Designing an antibody against a bacterial acyl carrier protein

The target is a bacterial acyl carrier protein, a small helical protein of the kind that holds growing fatty acid chains.

Target sequence: MSEVLTLDVVMDGLVGIVRDIAGVDVEPGPERGELSFTDDLDIDSLSMVEVVVAAEDEFMVTVPDAQIPKLVTLGDAAAYIHGEIVRTAK

The binder is an antibody Fv, with each chain numbered sequentially rather than by an antibody numbering scheme.

Starting design: VH: QVQLQETGGGLVQPGGSMKISCVTSGFTSDFYDLSWVRQSPGKGLEWVAEILNYGDYYTTYYAPSVKGRFTVSRDDSQNMVYLQMNNLRAEDTGIYYCAQSSPDDGAMGYWGQGTTVTVSS VL: DIVLTQTPLTLPVSPGQRATISCRASQSLLLRDYNHLNWYQQKPGQPPKLLVHAASNLASGVPARFSGSGSGTDFTLTIHPVEPEDFATYYCQQTLSARLTFGGGTKLEIK

The site is mostly helical, spanning target S45 to V53 and P64 to R87, with a loop at L71 to T73. At the start, the heavy chain faces K70 onward, while the light chain covers S45, V49 and D65 to P69. Every structure and binding outcome here comes from a model, not a measurement. Each round is compared with the parent sequence, meaning the best design so far.

Rank light-chain L to K at position 31 against the parent sequence: which is predicted to bind more strongly? The parent, by far. The leucine rests on target S45, V49 and I68, whereas the lysine variant cannot be placed reliably. Charge may suit this largely nonpolar patch poorly, though that remains an inference.

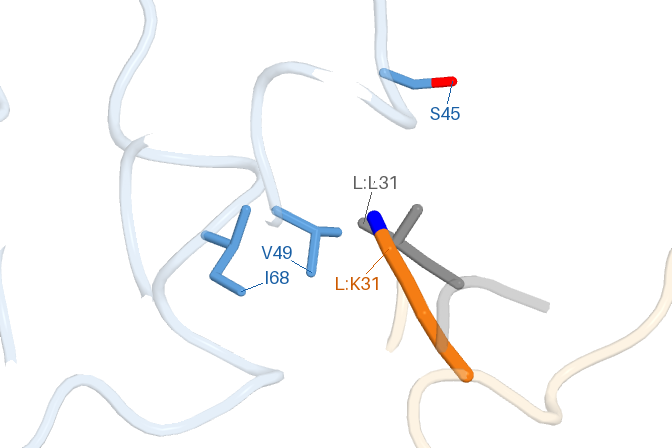
Light-chain L to K at position 31 near target S45, V49 and I68, with the old side chain gray, the new orange and the target blue. Dashes in these pictures mark polar contacts in a single prediction; some don't hold up in repeat predictions, and the text doesn't count them.

Does heavy-chain S to E at position 29 gain or lose affinity? Neither; predicted affinity is about the same, and the parent stays. Serine only grazes target R87, and glutamate finds no lasting partner despite its complementary charge.

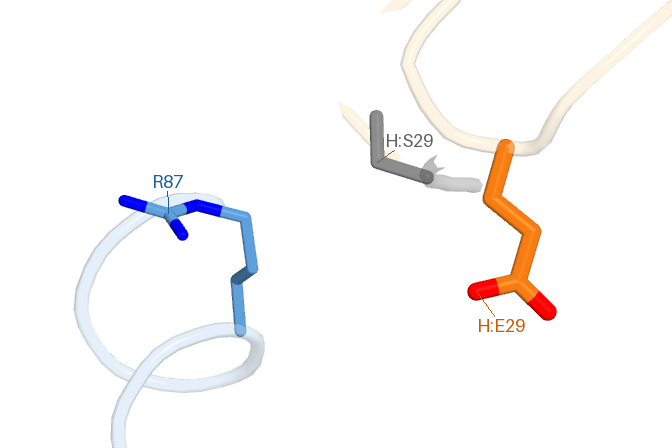
Heavy-chain S to E at position 29, with target R87.

With heavy-chain F to R at position 31, P to E at 103 and D to S at 105, plus light-chain H to F at 36, is binding tightened or loosened? Tightened, in the model. Heavy-chain R31 trades phenylalanine's packing on target R87 for a salt bridge to E84. Heavy-chain E103 hydrogen-bonds to target Y80, where proline only brushed nearby residues. Both also come near like charges, R87 and E84 respectively.

Heavy-chain position 105 still skims target A66, and light-chain F36 adds D65 to histidine's contacts with A66 and P69. No single substitution can take the credit, and all four enter the parent sequence.

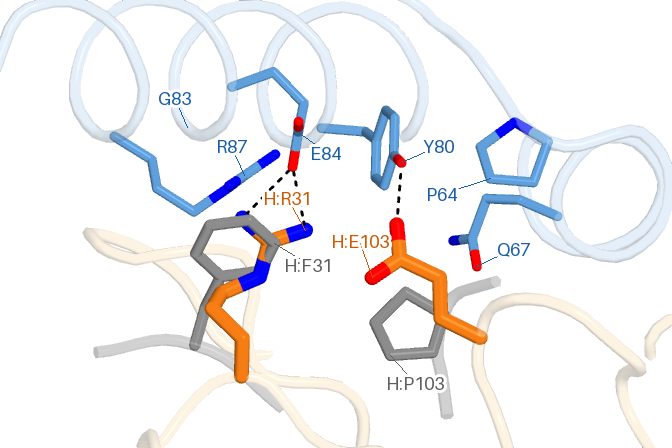
Heavy-chain F to R at position 31 and P to E at 103, with target Q67, Y80, E84 and R87.

Where does heavy-chain D to W at position 56 stand in predicted binding? Behind the parent. Aspartate hardly reaches target H82, while tryptophan spreads over Q67, K70, L71, D76 and Y80. Heavy-chain Y54 loses its packing on target A79 and Y80, suggesting that the large ring competes with a useful neighbor.

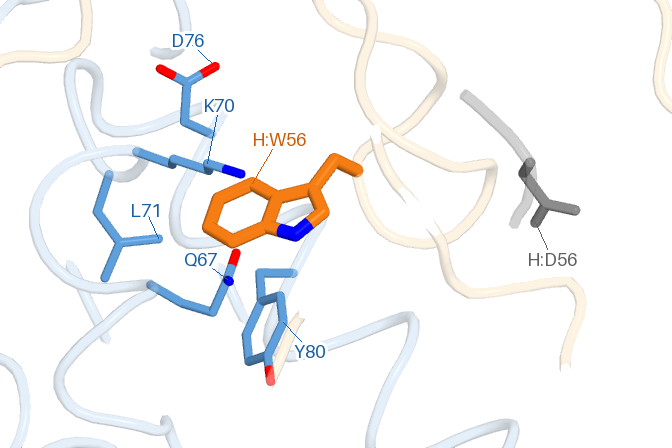
Heavy-chain D to W at position 56 near target K70, L71, D76 and Y80, with the old binder laid onto the new pose.

True or false: heavy-chain Y to R at position 54 is predicted to bind less tightly than the parent. True, and the predicted loss is large. Tyrosine hydrogen-bonds to target Q67 and lies against D76, A79 and Y80. Arginine yields no dependable pose, perhaps because a flexible, charged side chain cannot replace the flat ring.

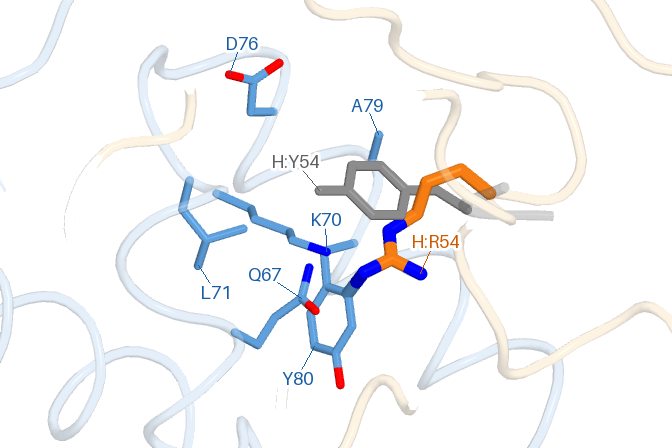
Heavy-chain Y to R at position 54, with target Q67, D76, A79 and Y80.

Is light-chain F to S at position 36 predicted to strengthen or weaken binding? To weaken it. Phenylalanine covers target D65, A66 and P69, whereas serine, probably too short, holds no consistent contact.

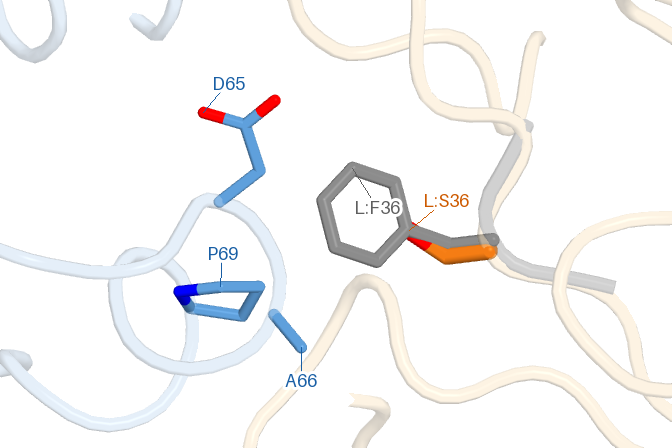
Light-chain F to S at position 36, with target D65, A66 and P69.

Which is predicted to bind more strongly, heavy-chain Y to F at position 54 or the parent? The variant, which becomes the new parent. Removing the hydroxyl gives up the hydrogen bond to target Q67, but the ring keeps D76, A79 and Y80 and adds K70 and L71. This spot seems to reward nonpolar packing over that bond.

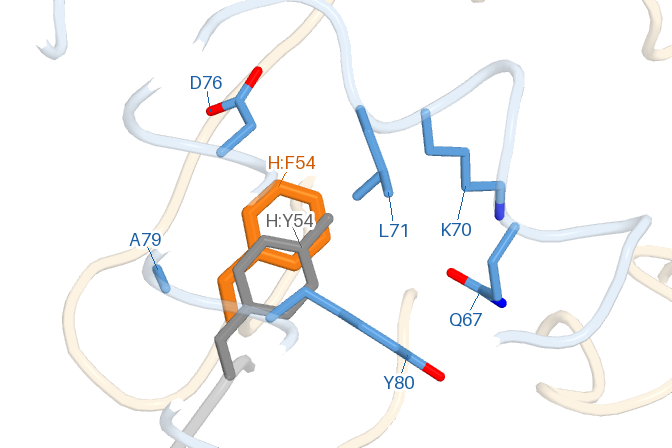
Heavy-chain Y to F at position 54, with target Q67, K70, L71 and Y80.

Is affinity gained or lost with heavy-chain L to D at position 52, T to Y at 59 and E to F at 103, plus light-chain Y to F at 34? Much predicted affinity is lost. Heavy-chain D52 adds a salt bridge to target K70, and Y59 covers D76 and A79 where threonine made little contact. Light-chain F34 keeps tyrosine's contacts.

Heavy-chain F103 lies against target P64, Q67 and Y80, giving up glutamate's hydrogen bond to Y80 and a salt bridge it makes to R87 in this parent. Heavy-chain F54 also loses target L71, D76 and A79. These losses may outweigh the gains, but no single cause is isolated.

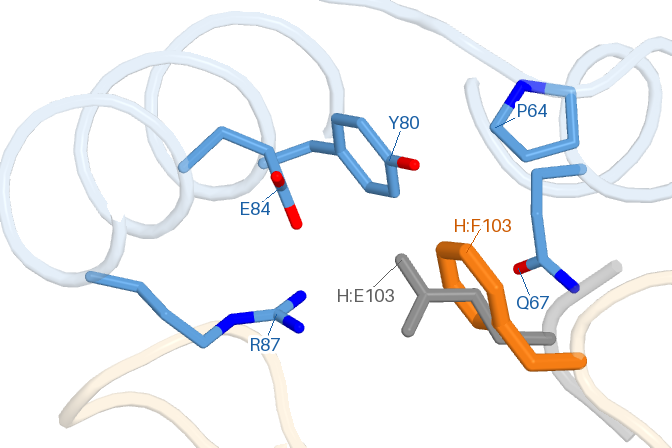
Heavy-chain E to F at position 103, with target P64, Q67, Y80 and R87.

Does light-chain L to F at position 31 tighten or loosen binding? It loosens modelled binding sharply. The ring keeps target S45 and V49 and reaches I68, which leucine no longer does, so the contacts leave the loss unexplained.

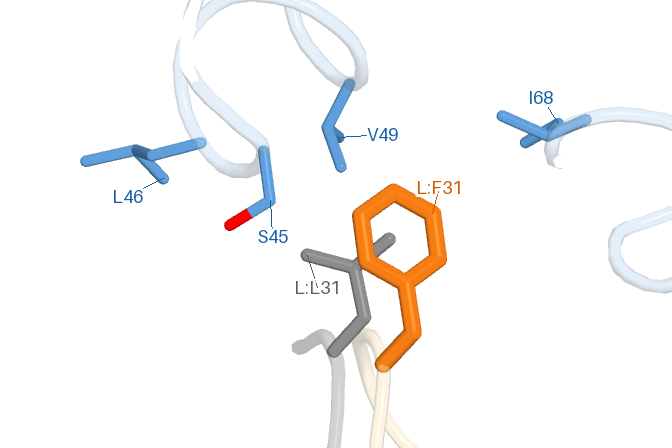
Light-chain L to F at position 31, with target S45, L46, V49 and I68.

Where does light-chain T to S at position 95 stand against the parent? Behind it in predicted binding. Both residues merely skim target P69, so the contacts offer no reason.

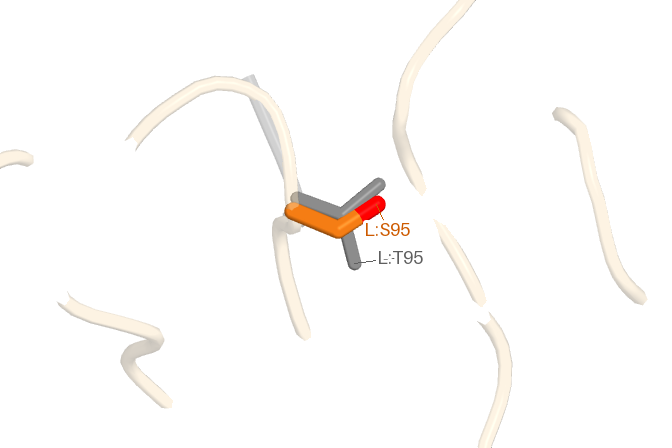
Light-chain T to S at position 95, with no target residue near enough to draw.

True or false: light-chain L to R at position 31 is expected to bind less tightly. False; predicted binding is roughly equal, and the parent stays. Arginine keeps target S45 but loses V49. Positive charge alone therefore seems not to explain the lysine result, although that round had a different parent.

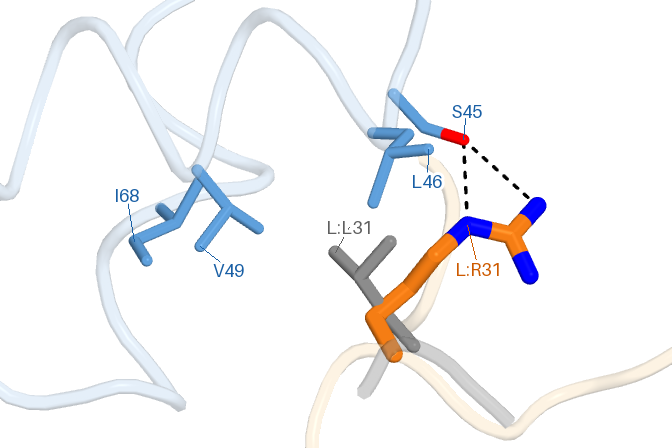
Light-chain L to R at position 31, with target S45, L46, V49 and I68.

Are heavy-chain S to D at position 29, R to Q at 31, D to L at 33 and Y to R at 57 together predicted to strengthen or weaken binding? To weaken it greatly, leaving no trustworthy pose. In the parent, heavy-chain S29 is peripheral, R31 and D33 form salt bridges to target E84 and K70, and Y57 grips G75, D76 and A79. Replacing several anchors at once is a plausible cause.

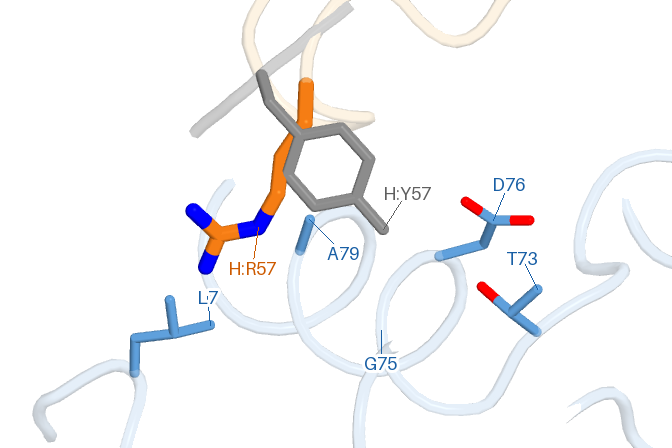
Heavy-chain Y to R at position 57 near target G75, D76 and A79, with the variant laid onto the earlier pose.

Rank heavy-chain D to Q at position 33, L to Y at 52 and D to F at 104, plus light-chain A to L at 98, against the parent: which binds more strongly? The parent, by a wide predicted margin. The antibody shifts, and heavy-chain positions 33 and 52 leave target K70 for the area around L7. Heavy-chain F104 meets target D12, V15 and P28, and light-chain L98 meets V4 and T6, where their predecessors only fringed the original site. Losing the hold on K70 may contribute to the move.

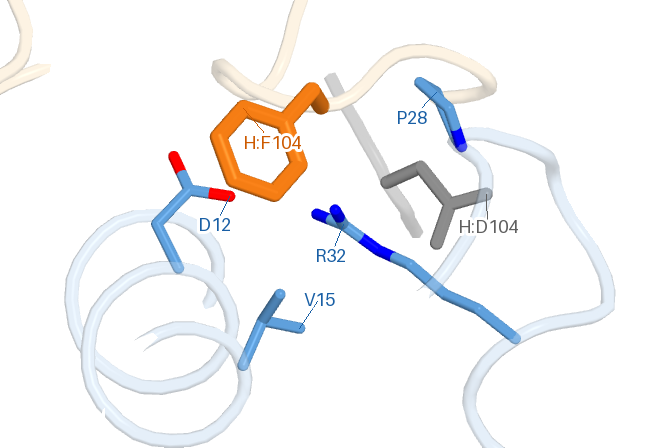
Heavy-chain D to F at position 104 near target D12, V15 and P28, with the old binder laid onto the new pose.

Does heavy-chain F to M at position 54 gain or lose affinity? It loses heavily in the prediction. Phenylalanine spans target K70, L71, D76, A79 and Y80, while methionine gives no reliable pose. Taken with the arginine result, this suggests a need for an aromatic ring, beyond simple hydrophobicity.

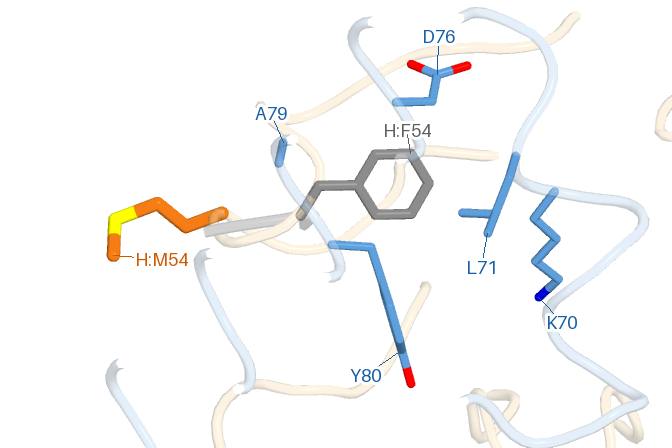
Heavy-chain F to M at position 54 near target K70, L71 and Y80, with the variant laid onto the earlier pose.

With light-chain L to F at position 96, is binding tightened or loosened? Tightened, according to the model, and the substitution is carried forward. Leucine brushes target P69, and phenylalanine lightly touches S45 as well. Light-chain R32 gains a salt bridge to target D65, though light-chain D33 also nears that like charge. The benefit may be indirect, but the same bridge appeared in losing variants, so the cause is uncertain.

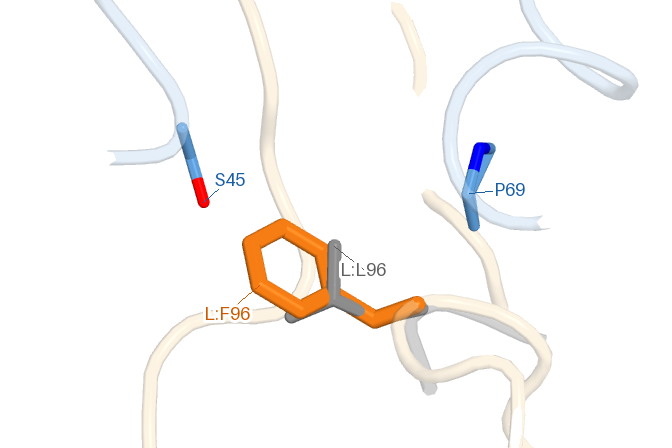
Light-chain L to F at position 96, with target S45 and P69.

Where does heavy-chain G to N at position 106 stand in predicted binding? Far behind the parent. Glycine scarcely meets target A66, while asparagine presses against it and hydrogen-bonds to its backbone. Those contacts do not explain the drop; the loop may need glycine's small size or flexibility.

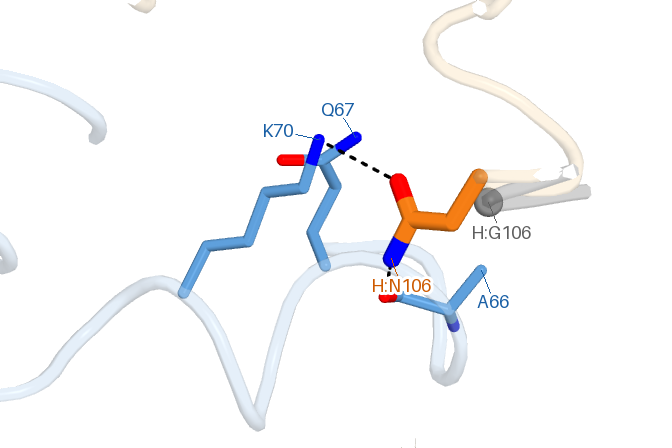
Heavy-chain G to N at position 106, with target A66, Q67 and K70.

True or false: heavy-chain Y to D at position 57 is computed to bind less tightly. True; predicted binding is much weaker. Tyrosine lies on target G75 and A79 and hydrogen-bonds to D76 and the G75 backbone. Aspartate keeps no stable contact, and heavy-chain F54 loses target K70 and D76. The short acid probably cannot fill the space and may be repelled by D76.

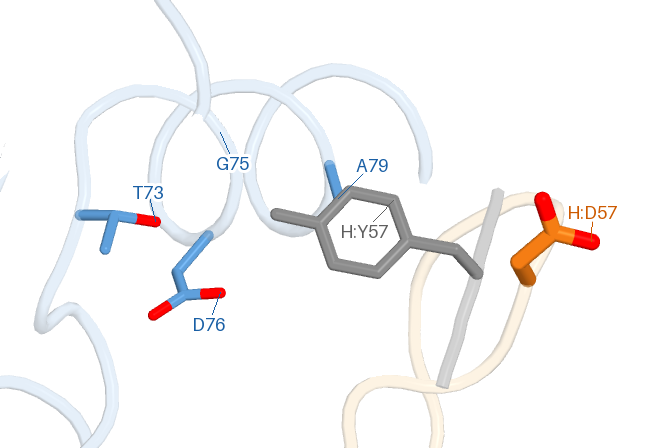
Heavy-chain Y to D at position 57, with target T73, G75, D76 and A79.

The best design carries heavy-chain R31, F54, E103 and S105 with light-chain F36 and F96, and is predicted to bind far better than the start.

Final design: VH: QVQLQETGGGLVQPGGSMKISCVTSGFTSDRYDLSWVRQSPGKGLEWVAEILNFGDYYTTYYAPSVKGRFTVSRDDSQNMVYLQMNNLRAEDTGIYYCAQSSEDSGAMGYWGQGTTVTVSS VL: DIVLTQTPLTLPVSPGQRATISCRASQSLLLRDYNFLNWYQQKPGQPPKLLVHAASNLASGVPARFSGSGSGTDFTLTIHPVEPEDFATYYCQQTFSARLTFGGGTKLEIK

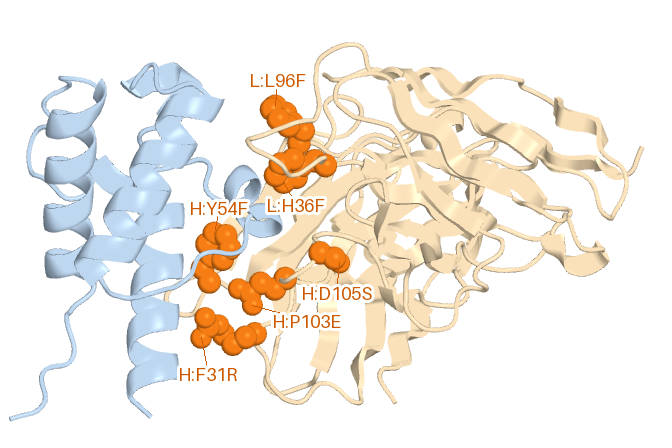
The final complex, with the target pale blue, the binder pale orange and side chains that differ from the start as orange spheres.

The predictions favor aromatic rings at the center of this site: heavy-chain F54 across target K70, L71 and Y80, heavy-chain Y57 over G75 and A79, and light-chain F36 on A66 and P69. Around them, target K70 pairs with heavy-chain E50, and D76 takes hydrogen bonds from heavy-chain Y57, T59 and Y61. Target E84 and D65 meet arginines at heavy-chain 31 and light-chain 32, and Y80 bonds to heavy-chain E103, though these contacts are not individually tested.

The predictions also favor phenylalanine at light-chain 96, threonine at light-chain 95, glycine at heavy-chain 106 and leucine or arginine at light-chain 31. They argue against replacing the central rings with non-aromatic side chains, crowding heavy-chain 54 with a bulky neighbor, or assuming that extra contacts will improve predicted binding.